The target was the bacterial hydrogenase maturation factor HypB.

Target sequence: MLAFNFVSSPGAGKTSLLVRAVSELKQSRPVAVIEGDQQTSNDAERIRATGVPAIQINTGKGCHLDAAMVDEAYRRLPPLRGGLLFIENVGNLVCPAAFDLGEACKIVVFSTTEGEDKPLKYPDMFAASALMLINKIDLAPVLDFDLAQTIEYARRVNPKIEVLTISAKTGEGFSAFYAWIRKQADRVRASALGAVQG

Starting nanobody sequence: QVKLEESGGGLVQAGGSLRLSCAASGRIFIIAAMGWFRQTPGKERELVAAINIKSGTTHYADSVKGRFTISRDNAKSTVYLQMNSLKPEDTAVYYCAAFTKGSGDEYWGPGTQVTVSS

Predicted starting complex, target first:
């Protein structure tokens, strides 16, 4: 089982991204979602409507999930042998950066509607993330979005961060994102085989 | 917060025209771009046209280029979609949307039905 922790500011499109991804990926492998929210919301219902197993954690006034919350929710899910767990964290670019939930990596979801210098304003989150997904790429032309500058700022904070552009609304870029997910899964499988053999 | 109200939808014969309007109210100074999306039952919402409020830069879906024109009236905080040479495949619910720059917030109208009969 491979877990990804999705982090973002509010409004980056994290839920729409997850709804598309789980709907498409469930066709080939077990998929489940753990969703953190400060309030009961329609976002959890949108994820449940995909038909994948999903647990909502109400964080109350908390600005992040923690490992105990995720572990408790995980025990309530059906077995995910060879599957993917998507953790939708609270929409906050500060608090969740400090918390390891047991995930393989953090994925920071960024939107073309945000300022290009956000990686410099929230360096701990971008430093902690393996992948930046730039959502709403279909809006880039009308927002004068500077993709190259955004990547430069992110790489200044984290020289190893990978970057992909997507649109949850149109599906653009999701093939590359799924290829990236498969690459992470292959790395984990190869590491496990080496440990067993060596 | 920003509130959006669409108007101008309705029934029209193929080859005809409609003009959609979207009036924005509230904290309109945070809006960087506005646009129109459409959705048919069972399909995903797709971008139709968008405009940068400050520069006037426009973007259109390939399916509507040359037939639809997005424009703005900043004094009225209103965006228009002029839809000409309408086809039955243009039938959809049309949603107005407004997008901020910086915060990543977006705002949506309730939608207006456009029906193009053959």
């Amino acid at each position: 089982m491979l877990a990804f922790n999705f982090v973002s500011s509010p409004g980056a499109g994290k839920t729409s991204l997850l709804v598309r991804a789980v709907s498409e990926l469930k066709q080939s492998r077990p998929v489940a979602v753990i969703e953190g929210d400060q309030q009961t919301s329609n976002d959890a219902e949108r994820i449940r409507a995909t038909g994948v197993p999903a647990i909502q954690i109400n964080t109350g006034k908390g600005c992040h999930l923690d490992a105990a919350m995720v572990d408790e929710a995980y025990r309530r899910l059906p077995p995910l042998r060879g599957g993917l767990l998507f953790i939708e964290n609270v929409g906050n670019l500060v608090c969740p950066a400090a918390f390891d939930l047991g995930e393989a990596c953090k994925i920071v979801v960024f939107s073309t509607t945000e300022g290009e210098d956000k990686p410099l304003k929230y360096p701990d989150m971008f430093a902690a993330s393996a992948l930046m997904l730039i959502n709403k790429i279909d809006l880039a032309p009308v927002l004068d979005f500077d993709l190259a500058q955004t990547i430069e700022y992110a790489r200044r904070v984290n020289p190893k961060i990978e970057v992909l552009t997507i649109s949850a609304k149109t599906g653009e870029g999701f093939s590359a994102f799924y290829a990236w997910i498969r690459k992470q899964a292959d790395r984990v499988r190869a590491s496990a085989l080496g440990a067993v053999q060596g | 917060q920003v509130k959006l109200e669409e108007s101008g939808g309705g029934l029209v014969q193929a080859g005809g025209s409609l003009r959609l309007s979207c009036a924005a109210s509230g904290r309109i100074f945070i809006i960087a771009a506005m646009g129109w999306f459409r959705q048919t039952p069972g399909k995903e919402r797709e971008l139709v046209a968008a405009i940068n409020i400050k520069s006037g830069t426009t973007h259109y879906a390939d399916s509507v280029k040359g037939r639809f024109t997005i424009s703005r009236d900043n004094a009225k905080s209103t965006v228009y979609l002029q839809m000409n040479s309408l086809k039955p495949e243009d039938t959809a619910v049309y949603y107005c949307a407004a997008f901020t720059k910086g915060s990543g917030d977006e705002y949506w109208g309730p939608g207006t039905q456009v029906t193009v009969s053959s």

All structures and binding effects described here were predicted rather than measured, and they may be mistaken.

The first mutant carried Ala33Gly in the nanobody's CDR1 (residues are numbered sequentially along each chain). Ala33 lay in light contact with the target's Val142 and Leu143. The mutant scored below the starting design, which remained the working design. It could not be placed on the target with confidence. Glycine lacks alanine's methyl group and frees the backbone, so it may have cost both a small hydrophobic contact and some local rigidity.

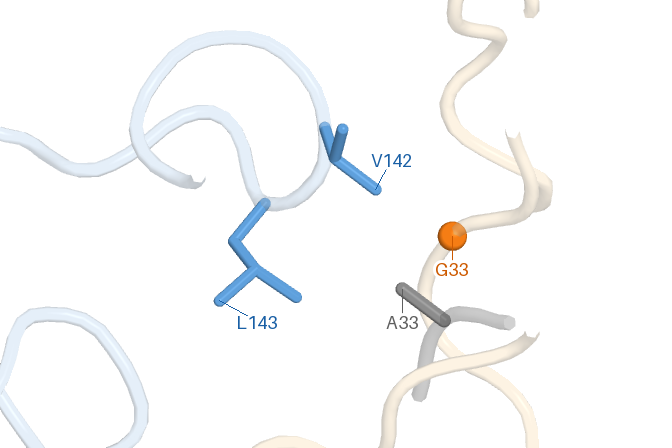
Ala33Gly beside the target's Val142 and Leu143, with the old side chain in gray, the new one in orange and target residues in blue. In every panel, a dashed line is a polar contact in that particular model; the text counts only contacts that most of the models share.

Lys101Arg changed a CDR3 residue that hydrogen-bonded to the backbone of the target's Thr112 and Glu114, rested against Thr113 and formed a salt bridge with Glu116. Predicted affinity was lower, and the mutation was dropped. No reliable binding mode emerged. Arginine keeps the positive charge, but its broad, flat guanidinium group probably fitted poorly where lysine's compact amino group had reached the backbone oxygens.

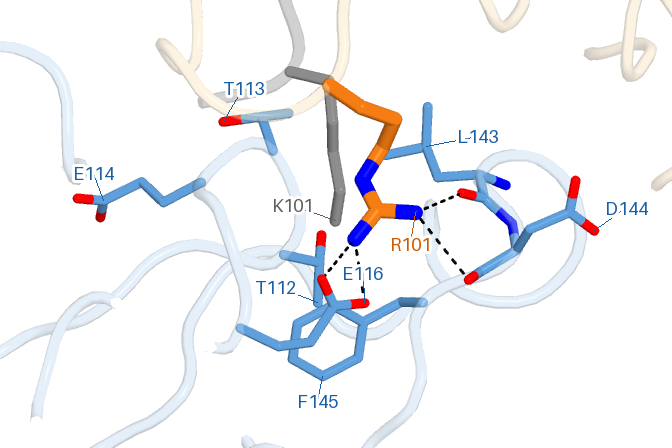
Lys101Arg near the target's Thr112, Thr113, Glu114 and Glu116.

In CDR2, Thr58His replaced a residue that only grazed the target's Val142. The modelled interface was essentially unchanged, and threonine was retained. Histidine made the same faint contact, suggesting that this side chain contributed little.

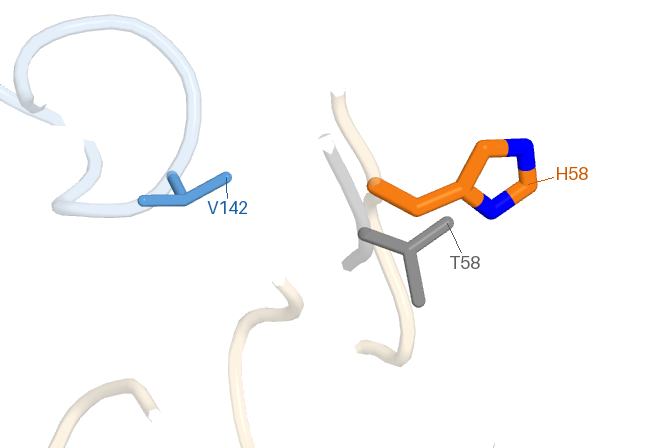
Thr58His with the target's Val142.

Gly102Leu altered a CDR3 residue whose backbone hydrogen-bonded to that of the target's Thr113 and Gly115. This was predicted to weaken binding and was set aside. The mutant's position on the target was uncertain. Such close backbone pairing may have left no room for a side chain, or required a conformation that glycine adopts most easily.

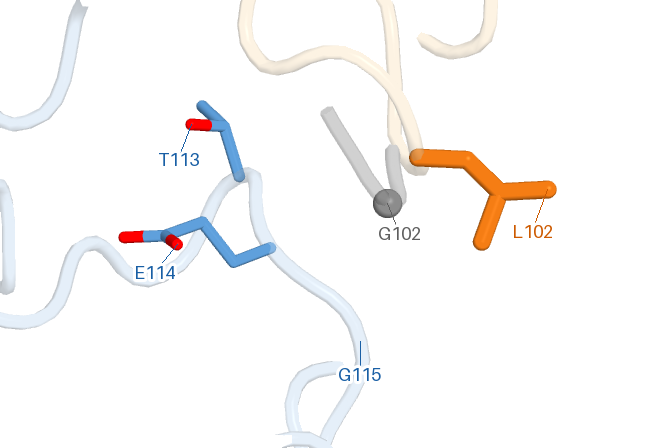
Gly102Leu alongside the target's Thr113, Glu114 and Gly115.

Ala50Val enlarged a CDR2 side chain that sat against Val142, in a helical part of the target. The modelled interface improved, and this mutant became the working design. Val50 kept the contact, and the binder's Asn52 now also leaned on Val142, although its Glu44 lost a salt bridge to the target's Arg20. The slightly larger hydrophobic group probably filled the available space more snugly.

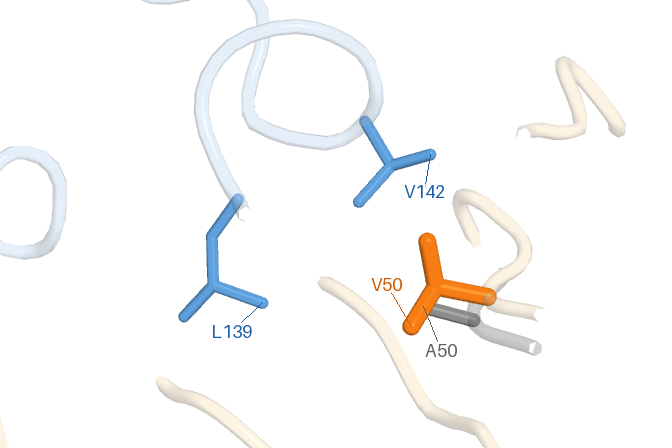
Ala50Val next to the target's Leu139 and Val142.

Lys101Arg was then tested with Val50 present, where the lysine still engaged the target's Thr112, Thr113, Glu114 and Glu116. The mutant scored far below the working design and was discarded. Once more there was no dependable model of the complex, reinforcing the inference that charge alone could not substitute for lysine's shape.

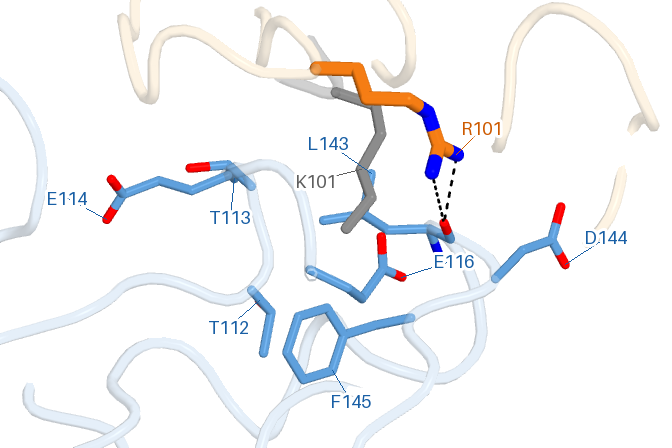
Lys101Arg with the target's Thr112 to Glu114 and Glu116.

Thr58Ser trimmed the CDR2 side chain that brushed the target's Val142. Predicted affinity stayed about level, so the working design stood. Serine touched Val142 just as lightly. With both a larger and a smaller residue tolerated, position 58 appeared peripheral.

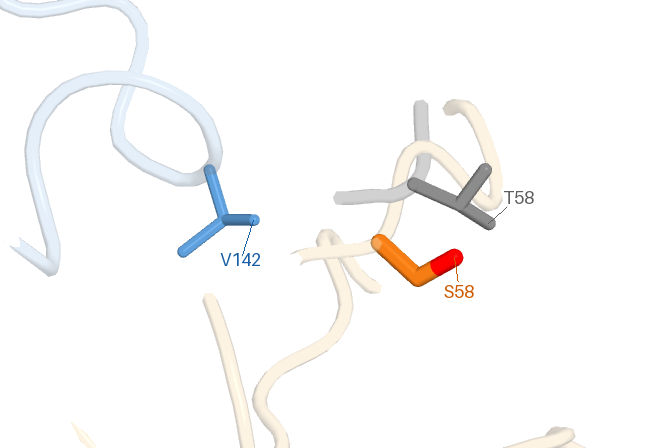
Thr58Ser with the target's Val142.

Lys101Ile put a branched hydrocarbon in place of the lysine that bonded to the backbone of the target's Thr112 and Glu114 and paired with Glu116. The modelled interface deteriorated sharply, and lysine stayed. The mutant found no well-defined placement. Isoleucine can offer neither side-chain hydrogen bonds nor a charge, which likely left this polar target loop without its partner.

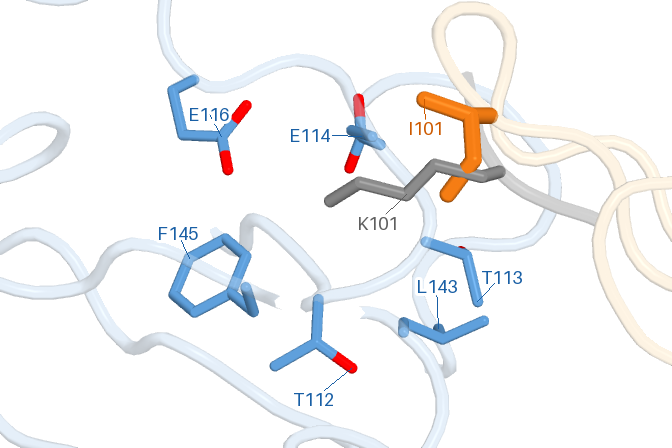
Lys101Ile near the target's Thr112, Thr113, Glu114 and Glu116.

Ser103Gly removed a CDR3 side chain that had only marginal contact with the target's Thr113. Predicted affinity fell, and the mutation was not kept. Gly103 still grazed Thr113, but the binder's Lys101 lost its packing there and its hydrogen bonds to Thr112 and Glu114. A second glycine directly after Gly102 may have loosened the loop that positioned the lysine.

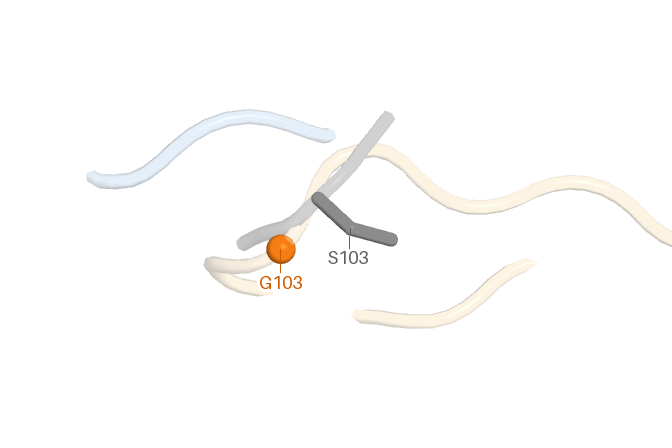
Ser103Gly, with no target residue close enough to be drawn.

In CDR1, Ile28Thr exchanged a residue that had no consistent contact with the target. The mutant scored below the working design, which was left as it was. Threonine made no lasting contact either, so the contacts did not explain the result.

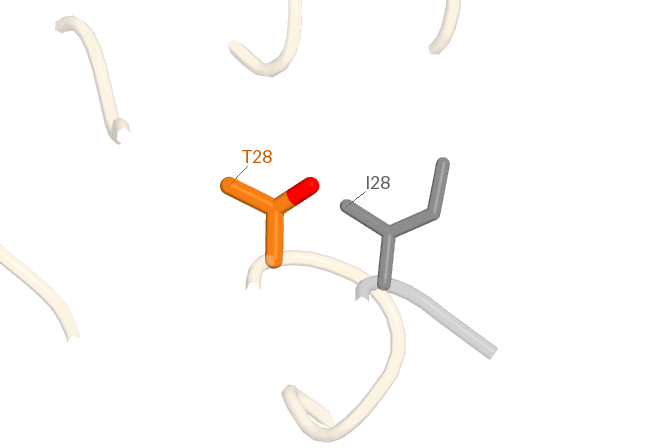
Ile28Thr, with no target residue near enough to be shown.

Lys101Phe brought an aromatic ring to the position where lysine held the target's Thr112 to Glu114 stretch and Glu116. The change was predicted to weaken binding and was rejected. Phe101 merely skimmed Thr113, and the surrounding contacts shifted. The backbones of the binder's Gly102 and Gly104 gained hydrogen bonds to the target's Lys118 and Lys136, respectively, and the salt bridge from its Glu44 to the target's Arg20 returned. Meanwhile, Gly104 lost its backbone bond to Thr113, and the binder's Ala33 no longer packed against Val142. The new contacts apparently could not make up for lysine's polar network.

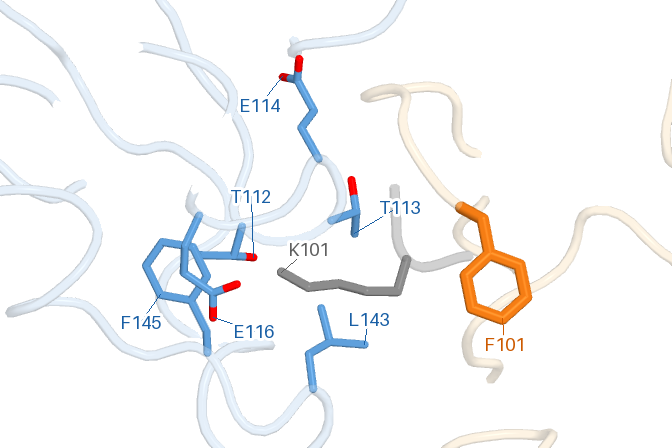
Lys101Phe beside the target's Thr112, Thr113, Glu114 and Glu116.

Asn52Ile changed a CDR2 residue that lay against the target's Val142 and hydrogen-bonded to both its backbone and Asp144. Predicted affinity was much lower, so asparagine was retained. The complex could not be modelled with confidence. Although isoleucine might seem a natural neighbour for valine, its side chain cannot form the amide's hydrogen bonds, which probably mattered more here.

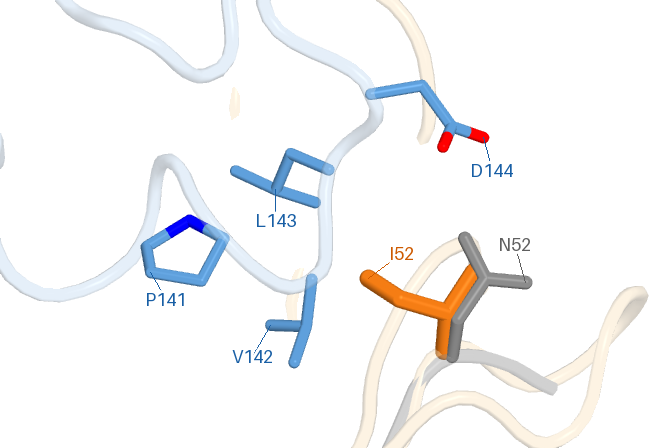
Asn52Ile laid onto the earlier design's pose, near the target's Pro141, Val142, Leu143 and Asp144.

In CDR3, Phe99Asn replaced a ring that was wedged against the target's Thr113 and Leu139. This mutant scored well below the working design and went no further. Its binding mode was unresolved. A small polar amide presumably could not cover the nonpolar surface that the ring had spanned between the target's loop and helix.

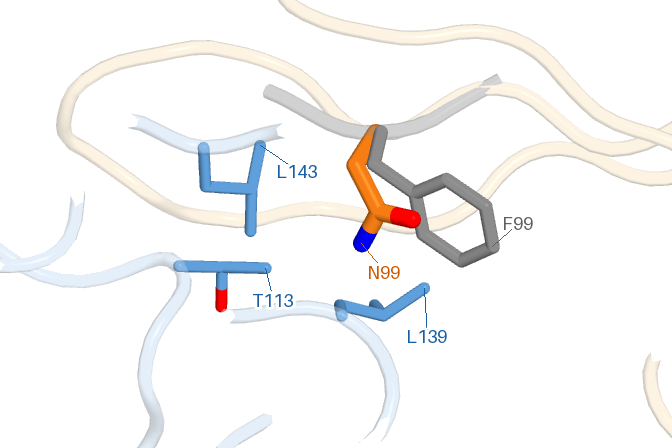
Phe99Asn laid onto the earlier design's pose, with the target's Thr113, Leu139 and Leu143.

Val50Ile added one carbon to the CDR2 side chain resting on the target's Val142. The modelled interface deteriorated greatly, and valine remained. No trustworthy placement was obtained. Together with the alanine result, this suggested a space of limited size, which alanine underfilled and isoleucine overcrowded.

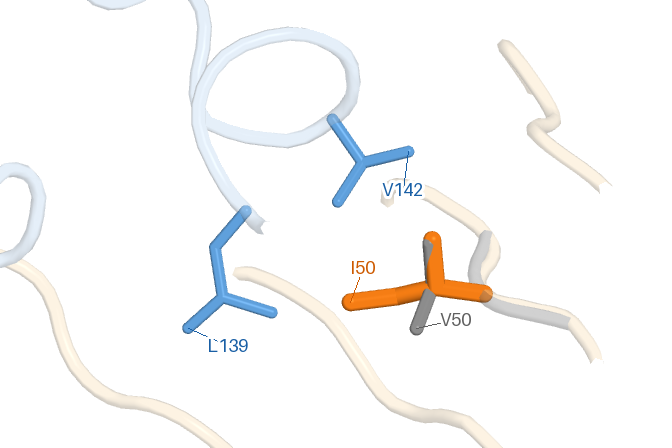
Val50Ile laid onto the earlier design's pose, next to the target's Leu139 and Val142.

Thr100Gln lengthened a CDR3 side chain that made glancing contact with the target's Thr113 and Leu143. It was predicted to strengthen binding and joined Val50 in the working design. Gln100 itself only brushed Thr113, but the binder's Val50 now also reached the target's Leu139. The benefit may have been indirect, with the loss of threonine's branching near the backbone letting the binder settle differently.

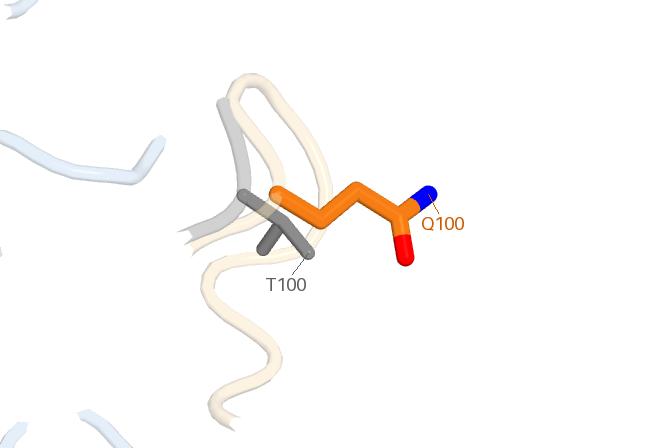
Thr100Gln, with no target residue close enough to be drawn.

Thr57Ile placed a more hydrophobic residue at a CDR2 position that lightly touched the target's Pro141 and Val142. Predicted affinity was lower, and the working design kept threonine. Isoleucine made the same slight contacts and gained no firm packing, which left the decline without a clear explanation.

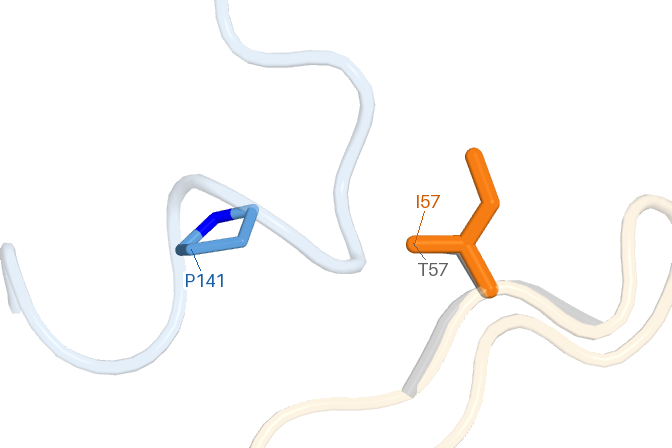
Thr57Ile near the target's Pro141.

His59Asn exchanged a CDR2 ring that lay against the target's Pro141 for a smaller amide. The mutant scored above the working design and took its place. Asn59 preserved the proline contact and added a hydrogen bond to the backbone of the target's Asp138. In the binder's framework, Arg45 now packed against the target's Lys169, while Leu47 formed a backbone hydrogen bond with Lys169 and rested on Thr170. The compact amide probably suited the helix backbone better and may have allowed the framework to draw closer.

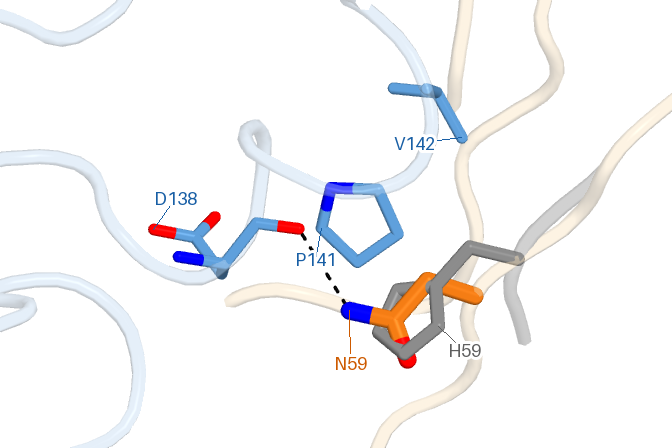
His59Asn beside the target's Asp138, Pro141 and Val142.

The best design overall combined Ala50Val, His59Asn and Thr100Gln. Its predicted affinity was far higher than that of the starting nanobody, and its interface was modelled with confidence.

Final nanobody sequence: QVKLEESGGGLVQAGGSLRLSCAASGRIFIIAAMGWFRQTPGKERELVAVINIKSGTTNYADSVKGRFTISRDNAKSTVYLQMNSLKPEDTAVYYCAAFQKGSGDEYWGPGTQVTVSS

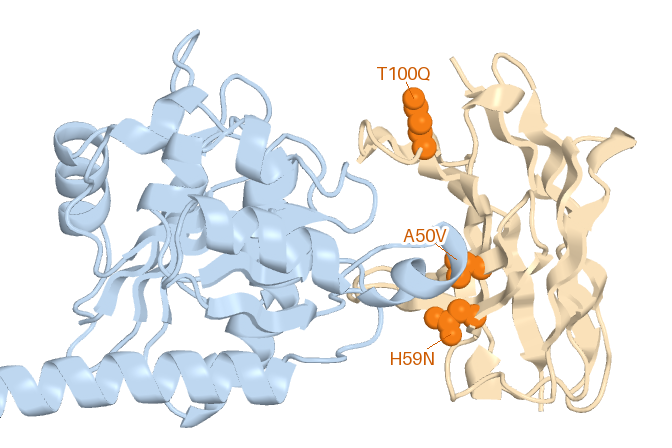
The whole final complex, with the target in pale blue, the binder in pale orange and the side chains that differ from the start as orange spheres.

Against the target's loop from Thr112 to Glu116, the predictions favored precise polar contacts from CDR3. These came from lysine at binder position 101, glycine at 102 and the backbone of Gly104, with Ser103 probably steadying them. The binder's Phe99 supplied a large nonpolar surface between the target's Thr113 and Leu139, and glutamine was preferred to threonine at 100.

Along the target's stretch from Asp138 to Leu143, they favored small, closely fitted hydrophobic residues, Ala33 and Val50, together with asparagines at 52 and 59 that could hydrogen-bond to the target backbone. Around this core, the binder's Phe37, Arg45 and Leu47 met the target's Lys169, and its Glu44 and Glu106 formed salt bridges with the target's Arg46 and Lys136, although none of these positions was mutated.

The predictions argued against arginine or hydrophobic residues at binder position 101, bulk at 102, a small polar residue at 99, glycine at 33 or 103, and isoleucine at 50, 52 or 57. Position 58 tolerated both substitutions tried, but Ile28 was better left in place even without a steady contact to the target.